# Substitutions in a minibinder designed against MazF

The target is the mRNA interferase MazF from an unclassified Candidatus Kentron, a member of a family of bacterial toxins that cleave RNA. The site comprises a helix near its C-terminus, the strand and loop leading into it, and neighboring segments. The binder has 75 residues. Every structure and binding effect described here is computed rather than measured.

Target sequence: MPSMTTYNFGDVVLVGFPFTDLQTTKKRPAVVISRKTYQQNRPDVILMAVTSRIRQPLATGEAMLKDWQVAGLARPSVLKPLIATLEQRRIVKVMGRLSVADMADLDVLIQTILGNSPHE

Starting binder sequence: SFSEEAFERALRGGRRAYGPNPMDERVIAEILSLQREAVRTGSEELLDRAVALFVREQPDVPREAARRVFRLFMQ

Predicted starting complex, target first:
């Protein structure tokens, strides 16, 4: 297979994909949640949406990013439970990466939203 | 591969309006030292010690989640 650019879990990327509003020309931040080994074997990445449109209290499946500035985001932002698989070419650029604390919160959020927990 | 600069940046985080204060510089240095040695030797014990220090400073972060994140920086 041809070599593909891979992204790290927790990378914050700018993508040309409408998660919610169907406007395909708008670019939005998203967080890479797929593993490098998954990406190396496929031409796509799996992303979770990020929004700066914050409504309190946060809905189930949302998490506030504590360290949004180090992640390369311009405003306080929230992870949203909107997940999409996109071809790598739809990634415009890497904006930054989540802090360790925010990556841990993302890990917990994924465990809350997806799959079968071994502790339930 | 392990990048200490990338790990340190992710470890420090940024300014926060709310939530835990930034970690003590001495604790950051100790975590970096333990993680560096854990990467060099493959030691799970040193990884566990680094994670324990982090969770002590960031008690709202679950230990198992922090451990999984620290492991991302050992590759």
């Amino acid at each position: 297979m041809p070599s593909m650019t891979t992204y790290n879990f927790g990378d914050v990327v700018l993508v040309g994909f409408p998660f919610t509003d169907l406007q395909t020309t708008k670019k939005r931040p998203a967080v890479v949640i797929s593993r490098k080994t998954y990406q190396q074997n496929r031409p796509d990445v799996i992303l979770m949406a990020v929004t700066s449109r914050i409504r309190q209290p946060l809905a189930t499946g949302e998490a506030m990013l504590k360290d949004w500035q180090v992640a390369g985001l311009a405003r306080p932002s929230v992870l949203k439970p909107l997940i999409a698989t996109l071809e790598q070419r739809r990634i415009v650029k890497v904006m930054g990466r989540l802090s360790v604390a925010d990556m841990a919160d993302l890990d917990v959020l994924i465990q809350t939203i997806l799959g079968n927990s071994p502790h339930e | 591969s392990f990048s200490e600069e990338a790990f340190e940046r992710a470890l420090r985080g940024g300014r926060r309006a709310y939530g835990p204060n930034p970690m003590d510089e001495r604790v950051i240095a100790e975590i970096l030292s333990l993680q560096r040695e854990a990467v060099r030797t493959g030691s799970e014990e040193l990884l566990d010690r680094a994670v324990a220090l982090f969770v002590r400073e960031q008690p709202d972060v679950p230990r198992e989640a922090a451990r999984r994140v620290f492991r991302l920086f050992m590759q």

Each mutant derives from the running best, initially the starting design, and is compared with it. Residues belong to the binder unless marked as the target's.

## 1. Phe7Trp/Ala65Glu/Arg68Leu

Phe7 grazes target Val100. In helix 4, Ala65 rests against target Ala104 and Asp107, and Arg68 forms a salt bridge with that aspartate. The takeaway is that predicted binding deteriorates sharply, leaving no reliable pose. Placing an acid beside the aspartate while removing its positive partner plausibly creates repulsion, although no substitution is isolated.

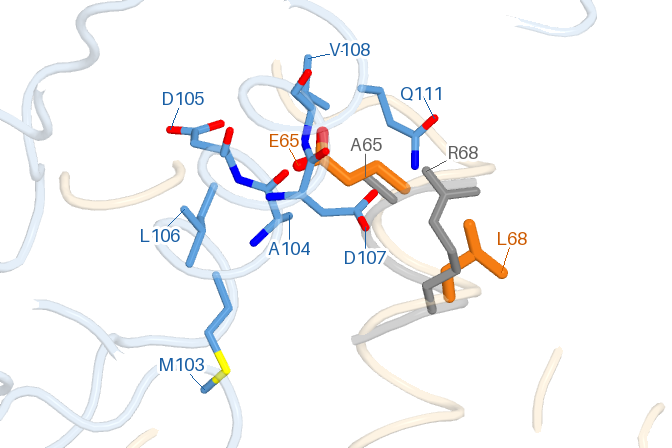
Ala65Glu/Arg68Leu laid onto the earlier pose near target Ala104 and Asp107, with old side chains gray, new ones orange and target residues blue. The close-ups each come from a single predicted structure, whose polar contacts are dashed; the description keeps to bonds found in a majority of the models.

## 2. Glu45Asp/Val61Tyr/Pro62Thr

Glu45 has no persistent target contact, while the loop residues Val61 and Pro62 meet target Ala101 and Val108, respectively. The predicted binding verdict is strongly unfavorable. The binder cannot be placed with confidence, perhaps because tyrosine crowds the interface or threonine reshapes the loop.

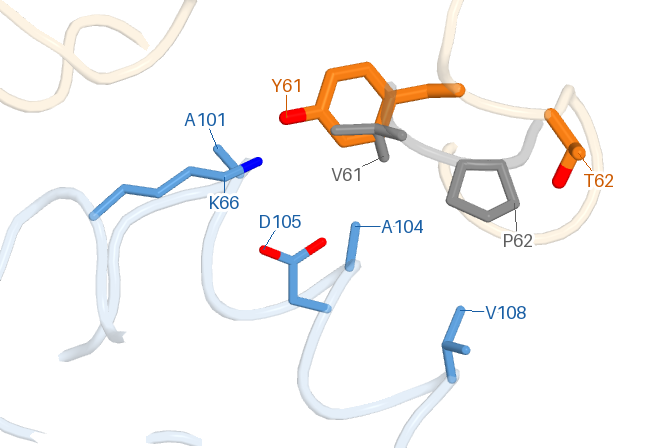
Val61Tyr/Pro62Thr near target Ala101 and Val108.

## 3. Leu11Val/Arg16Tyr/Arg68Tyr

Leu11, in helix 1, lies against target Val100, Arg16 has no stable partner, and Arg68 pairs with target Asp107. Taken together, the substitutions appear to disfavor modelled binding. Val11 scarcely reaches target Val100, Tyr16 brushes target Gln69, and Tyr68 touches the aspartate without a salt bridge. Pro62 and Ala65 also lose contact with target Val108 and Asp107, respectively. Shorter reach and lost charge pairing may both contribute.

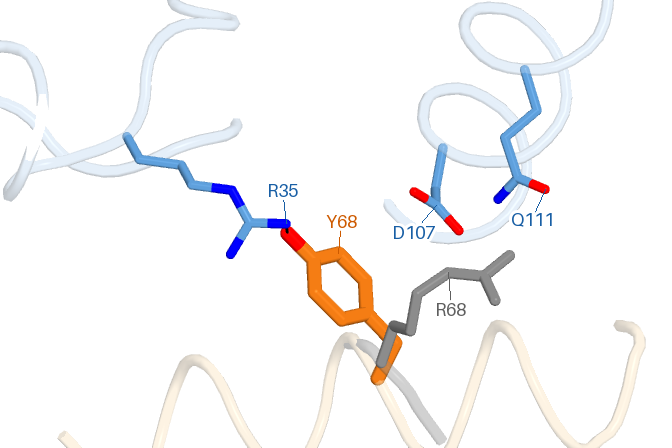
Arg68Tyr with target Arg35, Asp107 and Gln111.

## 4. Glu5Ala

Glu5, in helix 1, makes no lasting contact with the target. Here predicted binding improves, and the mutant becomes the running best. Ala5 makes no such contact either, so the interface does not explain the gain; alanine may stabilize the helix.

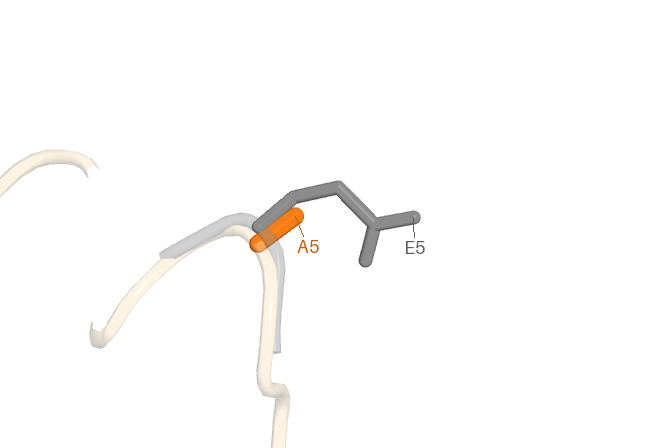
Glu5Ala, with no target residue close enough to draw.

## 5. Ala10Phe/Phe54Tyr/Val69Leu

Ala10 sits against target Ser99 and shares a backbone hydrogen bond with target Val100. Phe54 contacts target Val100 and Ala101, and Val69 nestles among target Val100, Met103 and Ala104. For this combination, the computed verdict is strongly unfavorable. No dependable pose emerges, suggesting that this closely fitted region cannot accept all three enlargements together.

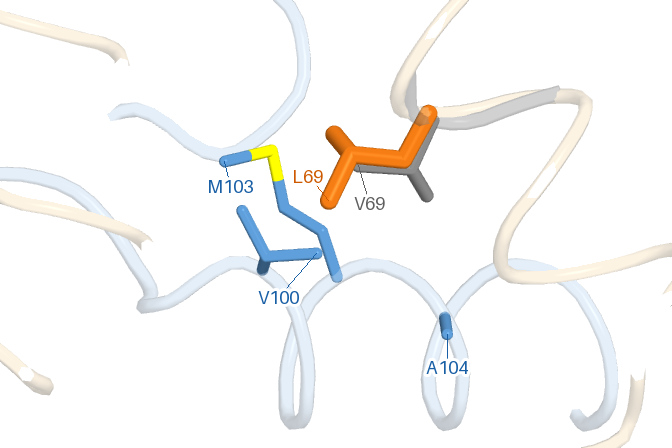
Val69Leu laid onto the earlier pose beside target Val100, Met103 and Ala104.

## 6. Phe2Tyr/Tyr18Lys/Ala65Ser

The loop residues Phe2 and Tyr18 lack steady target partners, whereas Ala65 adjoins target Ala104 and Asp107. As a set, the substitutions appear to favor predicted binding and are carried forward. Ser65 keeps both contacts and adds a hydrogen bond to the aspartate, while Tyr2 and Lys18 remain unengaged. Elsewhere, Arg9 leaves target Val70 and Arg16 approaches the like-charged target Lys66. A small hydroxyl donor suits a carboxylate and may explain the gain, though serine is not tested alone.

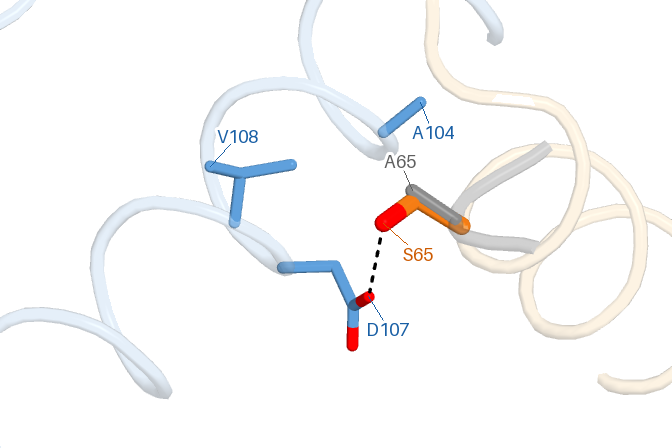
Ala65Ser with target Ala104, Asp107 and Val108.

## 7. Phe73Tyr

Phe73, in helix 4, leans on target Arg97 and Met103. Predicted binding holds steady, and the running best is unchanged. Tyr73 keeps both contacts, suggesting that the ring matters and the hydroxyl adds little.

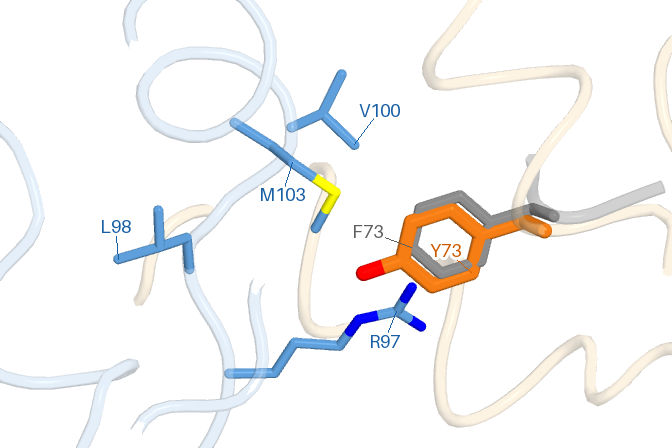
Phe73Tyr with target Arg97 and Met103.

## 8. Phe7Ile/Leu11Val/Ala66Met

Leu11 contacts target Val100, which Phe7 only skims, and Ala66 lightly touches target Ala104. The modelled binding verdict is strongly unfavorable, with no trustworthy pose. Smaller side chains in helix 1 may loosen the packing, while methionine may crowd helix 4 against the target.

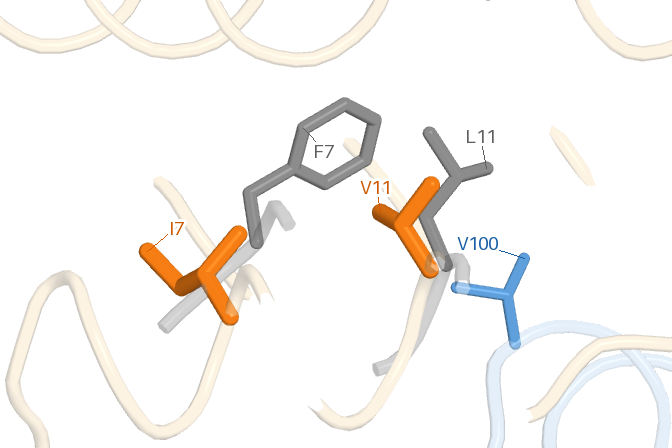
Phe7Ile/Leu11Val beside target Val100.

## 9. Phe73Pro

The Phe73 ring lies across target Arg97 and Met103. Taken on its own, its replacement by proline appears to disfavor predicted binding greatly. Pro73 holds neither contact, and new packing by Tyr2 (target Asn8 and Arg97) and Phe7 (target Val100) does not compensate. Proline removes the aromatic surface and probably distorts the end of the helix.

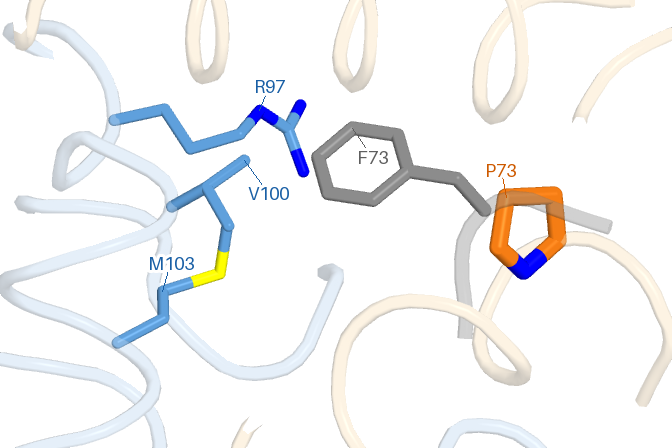
Phe73Pro with target Arg97, Val100 and Met103.

## 10. Glu4Arg/Ala29Glu/Pro62Ser

Glu4 and Ala29, in helices 1 and 2, do not engage the target, while Pro62 meets target Val108. The takeaway is that computed binding holds steady, so the mutant is not retained. Arg4 and Glu29 stay unengaged, Ser62 only grazes the valine, and Tyr2 gains target Asn8 and Arg97. The proline contact seems either modest in value or offset by these gains.

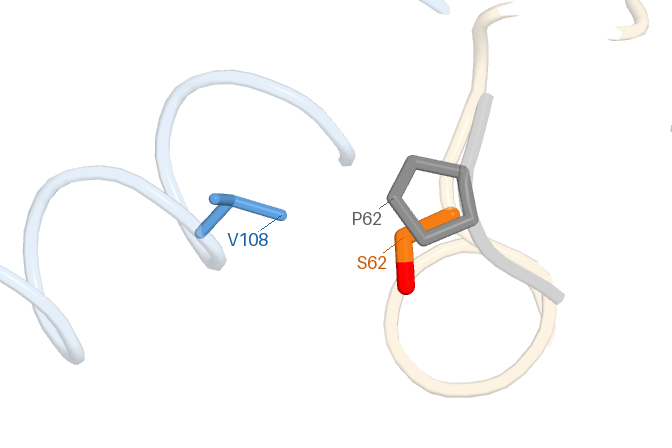
Pro62Ser beside target Val108.

## 11. Phe54Ile

Phe54 reaches from helix 3 to target Val100 and Ala101. Looking at Phe54Ile, the predicted verdict is strongly unfavorable. Ile54 retains only a glancing contact with target Val100, and Phe70 loses its packing on that residue. The shorter, branched side chain probably cannot fill the ring's place around the valine.

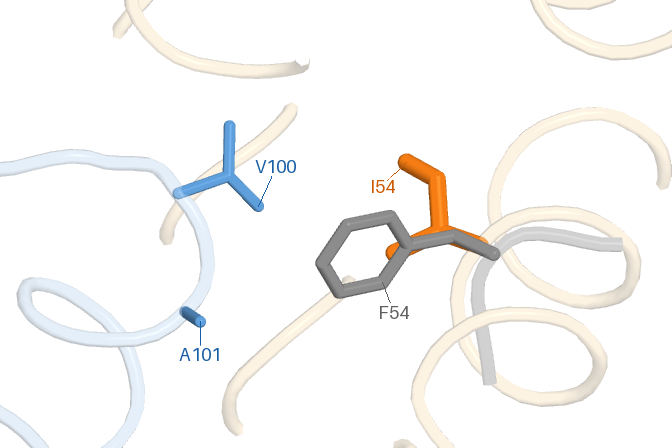
Phe54Ile with target Val100 and Ala101.

## 12. Arg15Ser

The loop residue Arg15 brushes target Asp67. On its own, the substitution appears neutral for predicted binding and is not kept. Ser15 has no persistent target contact, which suggests that the arginine contributes little in this background.

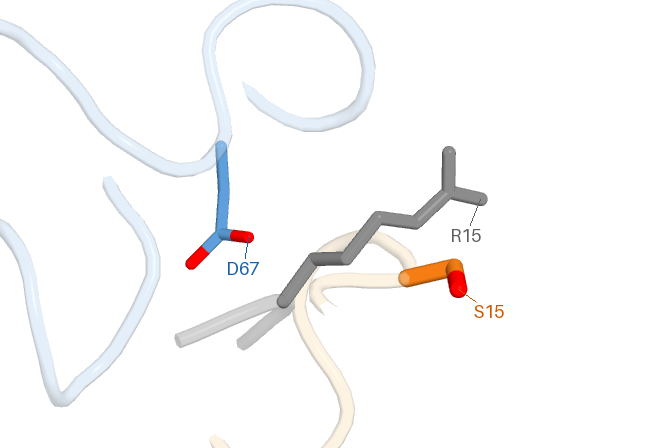
Arg15Ser near target Asp67.

## 13. Gly14Leu

Gly14, in the loop after helix 1, hydrogen-bonds through its backbone to target Asp67. Here modelled binding deteriorates sharply. Leu14 loses the bond and only skims target Asp67, Ser99 and Ala101. Glycine likely permits a backbone shape or close approach that leucine cannot match.

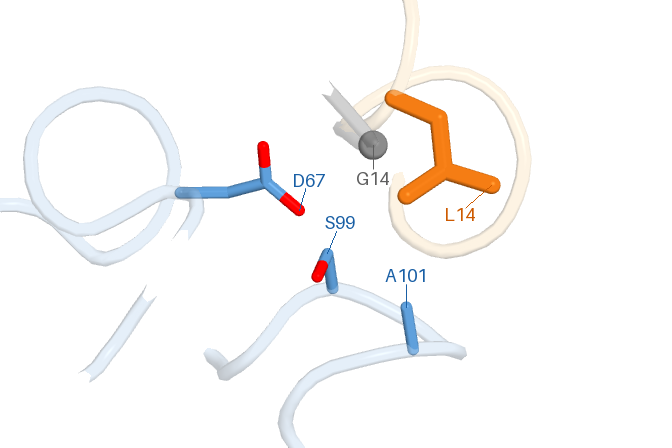
Gly14Leu with target Asp67, Ser99 and Ala101.

## 14. Pro22Ala/Phe54Tyr/Arg63Leu

Pro22, in a loop, and Arg63, in helix 4, lack steady target contacts; Phe54 touches target Val100 and Ala101. The predicted binding verdict is favorable, and this mutant becomes the running best. Tyr54 stays against target Val100, while Ala22 and Leu63 remain unengaged. Positions 54 and 61 lose their packing on target Ala101, Arg9 regains target Val70, and Arg16 withdraws from target Lys66. Those last two shifts also accompany the neutral Phe73Tyr, so the contacts do not clearly explain the gain. Tyrosine is at least tolerated here, which points toward Ala10Phe or Val69Leu as the difficulty in mutant 5.

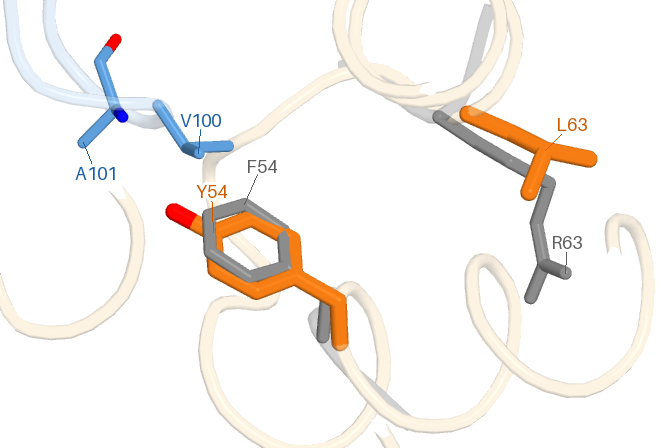
Phe54Tyr/Arg63Leu with target Val100 and Ala101.

## 15. Met23Ile/Gln35Ala/Leu46Ala

Met23, Gln35 and Leu46 occupy a loop, helix 2 and helix 3, none with a stable target partner. Taken together, the substitutions appear binding-neutral in the prediction and are not adopted. The new residues also stay off the interface, which probably accounts for the result.

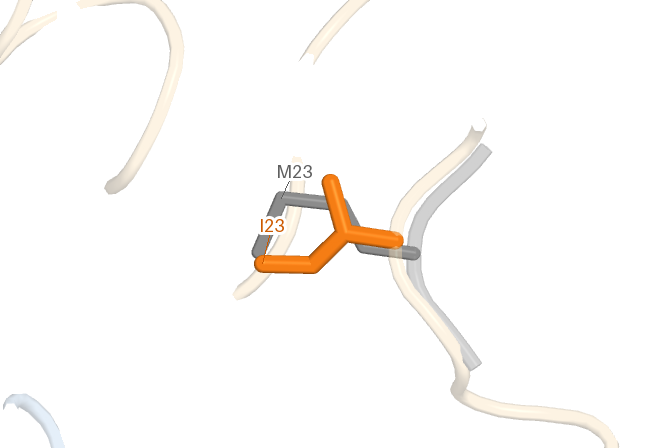
Met23Ile, with no target residue within drawing range.

## 16. Ser3Asp/Glu8Ala/Gln35Gly

Ser3 near the N-terminus, Glu8 in helix 1 and Gln35 in helix 2 make no sustained target contact. Predicted binding holds steady, and the running best stands. The replacements gain no contacts, and Arg9 slips from target Val70, apparently at little cost.

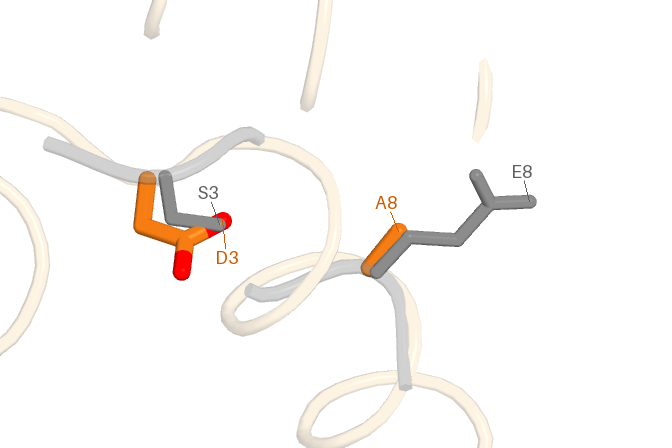
Ser3Asp/Glu8Ala, with no target residue near enough to show.

## The resulting design and the target's preferences

The best design overall is mutant 14, which carries Phe2Tyr/Glu5Ala/Tyr18Lys/Pro22Ala/Phe54Tyr/Arg63Leu/Ala65Ser. Its predicted binding is far better than that of the starting design, and its interface, which includes a salt bridge from Arg15 to target Asp67, is modelled with confidence.

Final binder sequence: SYSEAAFERALRGGRRAKGPNAMDERVIAEILSLQREAVRTGSEELLDRAVALYVREQPDVPLESARRVFRLFMQ

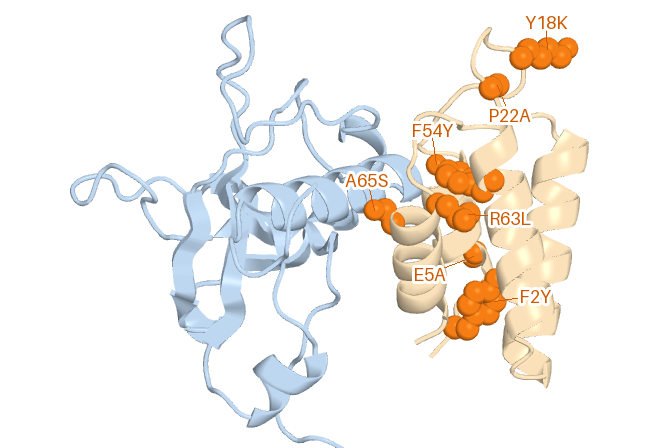
The final complex, with the target pale blue, the binder pale orange and side chains that differ from the start as orange spheres.

The predictions favor a largely nonpolar enclosure around target Val100, formed by Leu11, Val69, Phe70 and an aromatic ring at position 54, with the small Ala10 supplying a backbone hydrogen bond. Position 73 suits phenylalanine or tyrosine against target Arg97 and Met103, while Leu72 covers target Phe9. Target Asp107 is best matched by a positive charge at position 68 and a small residue at 65, where serine adds a hydrogen bond. Glycine is preferred to leucine at position 14.

The predictions also disfavor isoleucine at 54 and proline at 73. With less certainty, because the evidence comes from combined substitutions, they argue against enlarging positions 10, 61, 66 or 69, shortening Leu11, introducing an acid at 65 or removing the charge at 68. Substitutions away from the interface are often neutral, but some, such as Glu5Ala, improve predicted binding without adding a contact.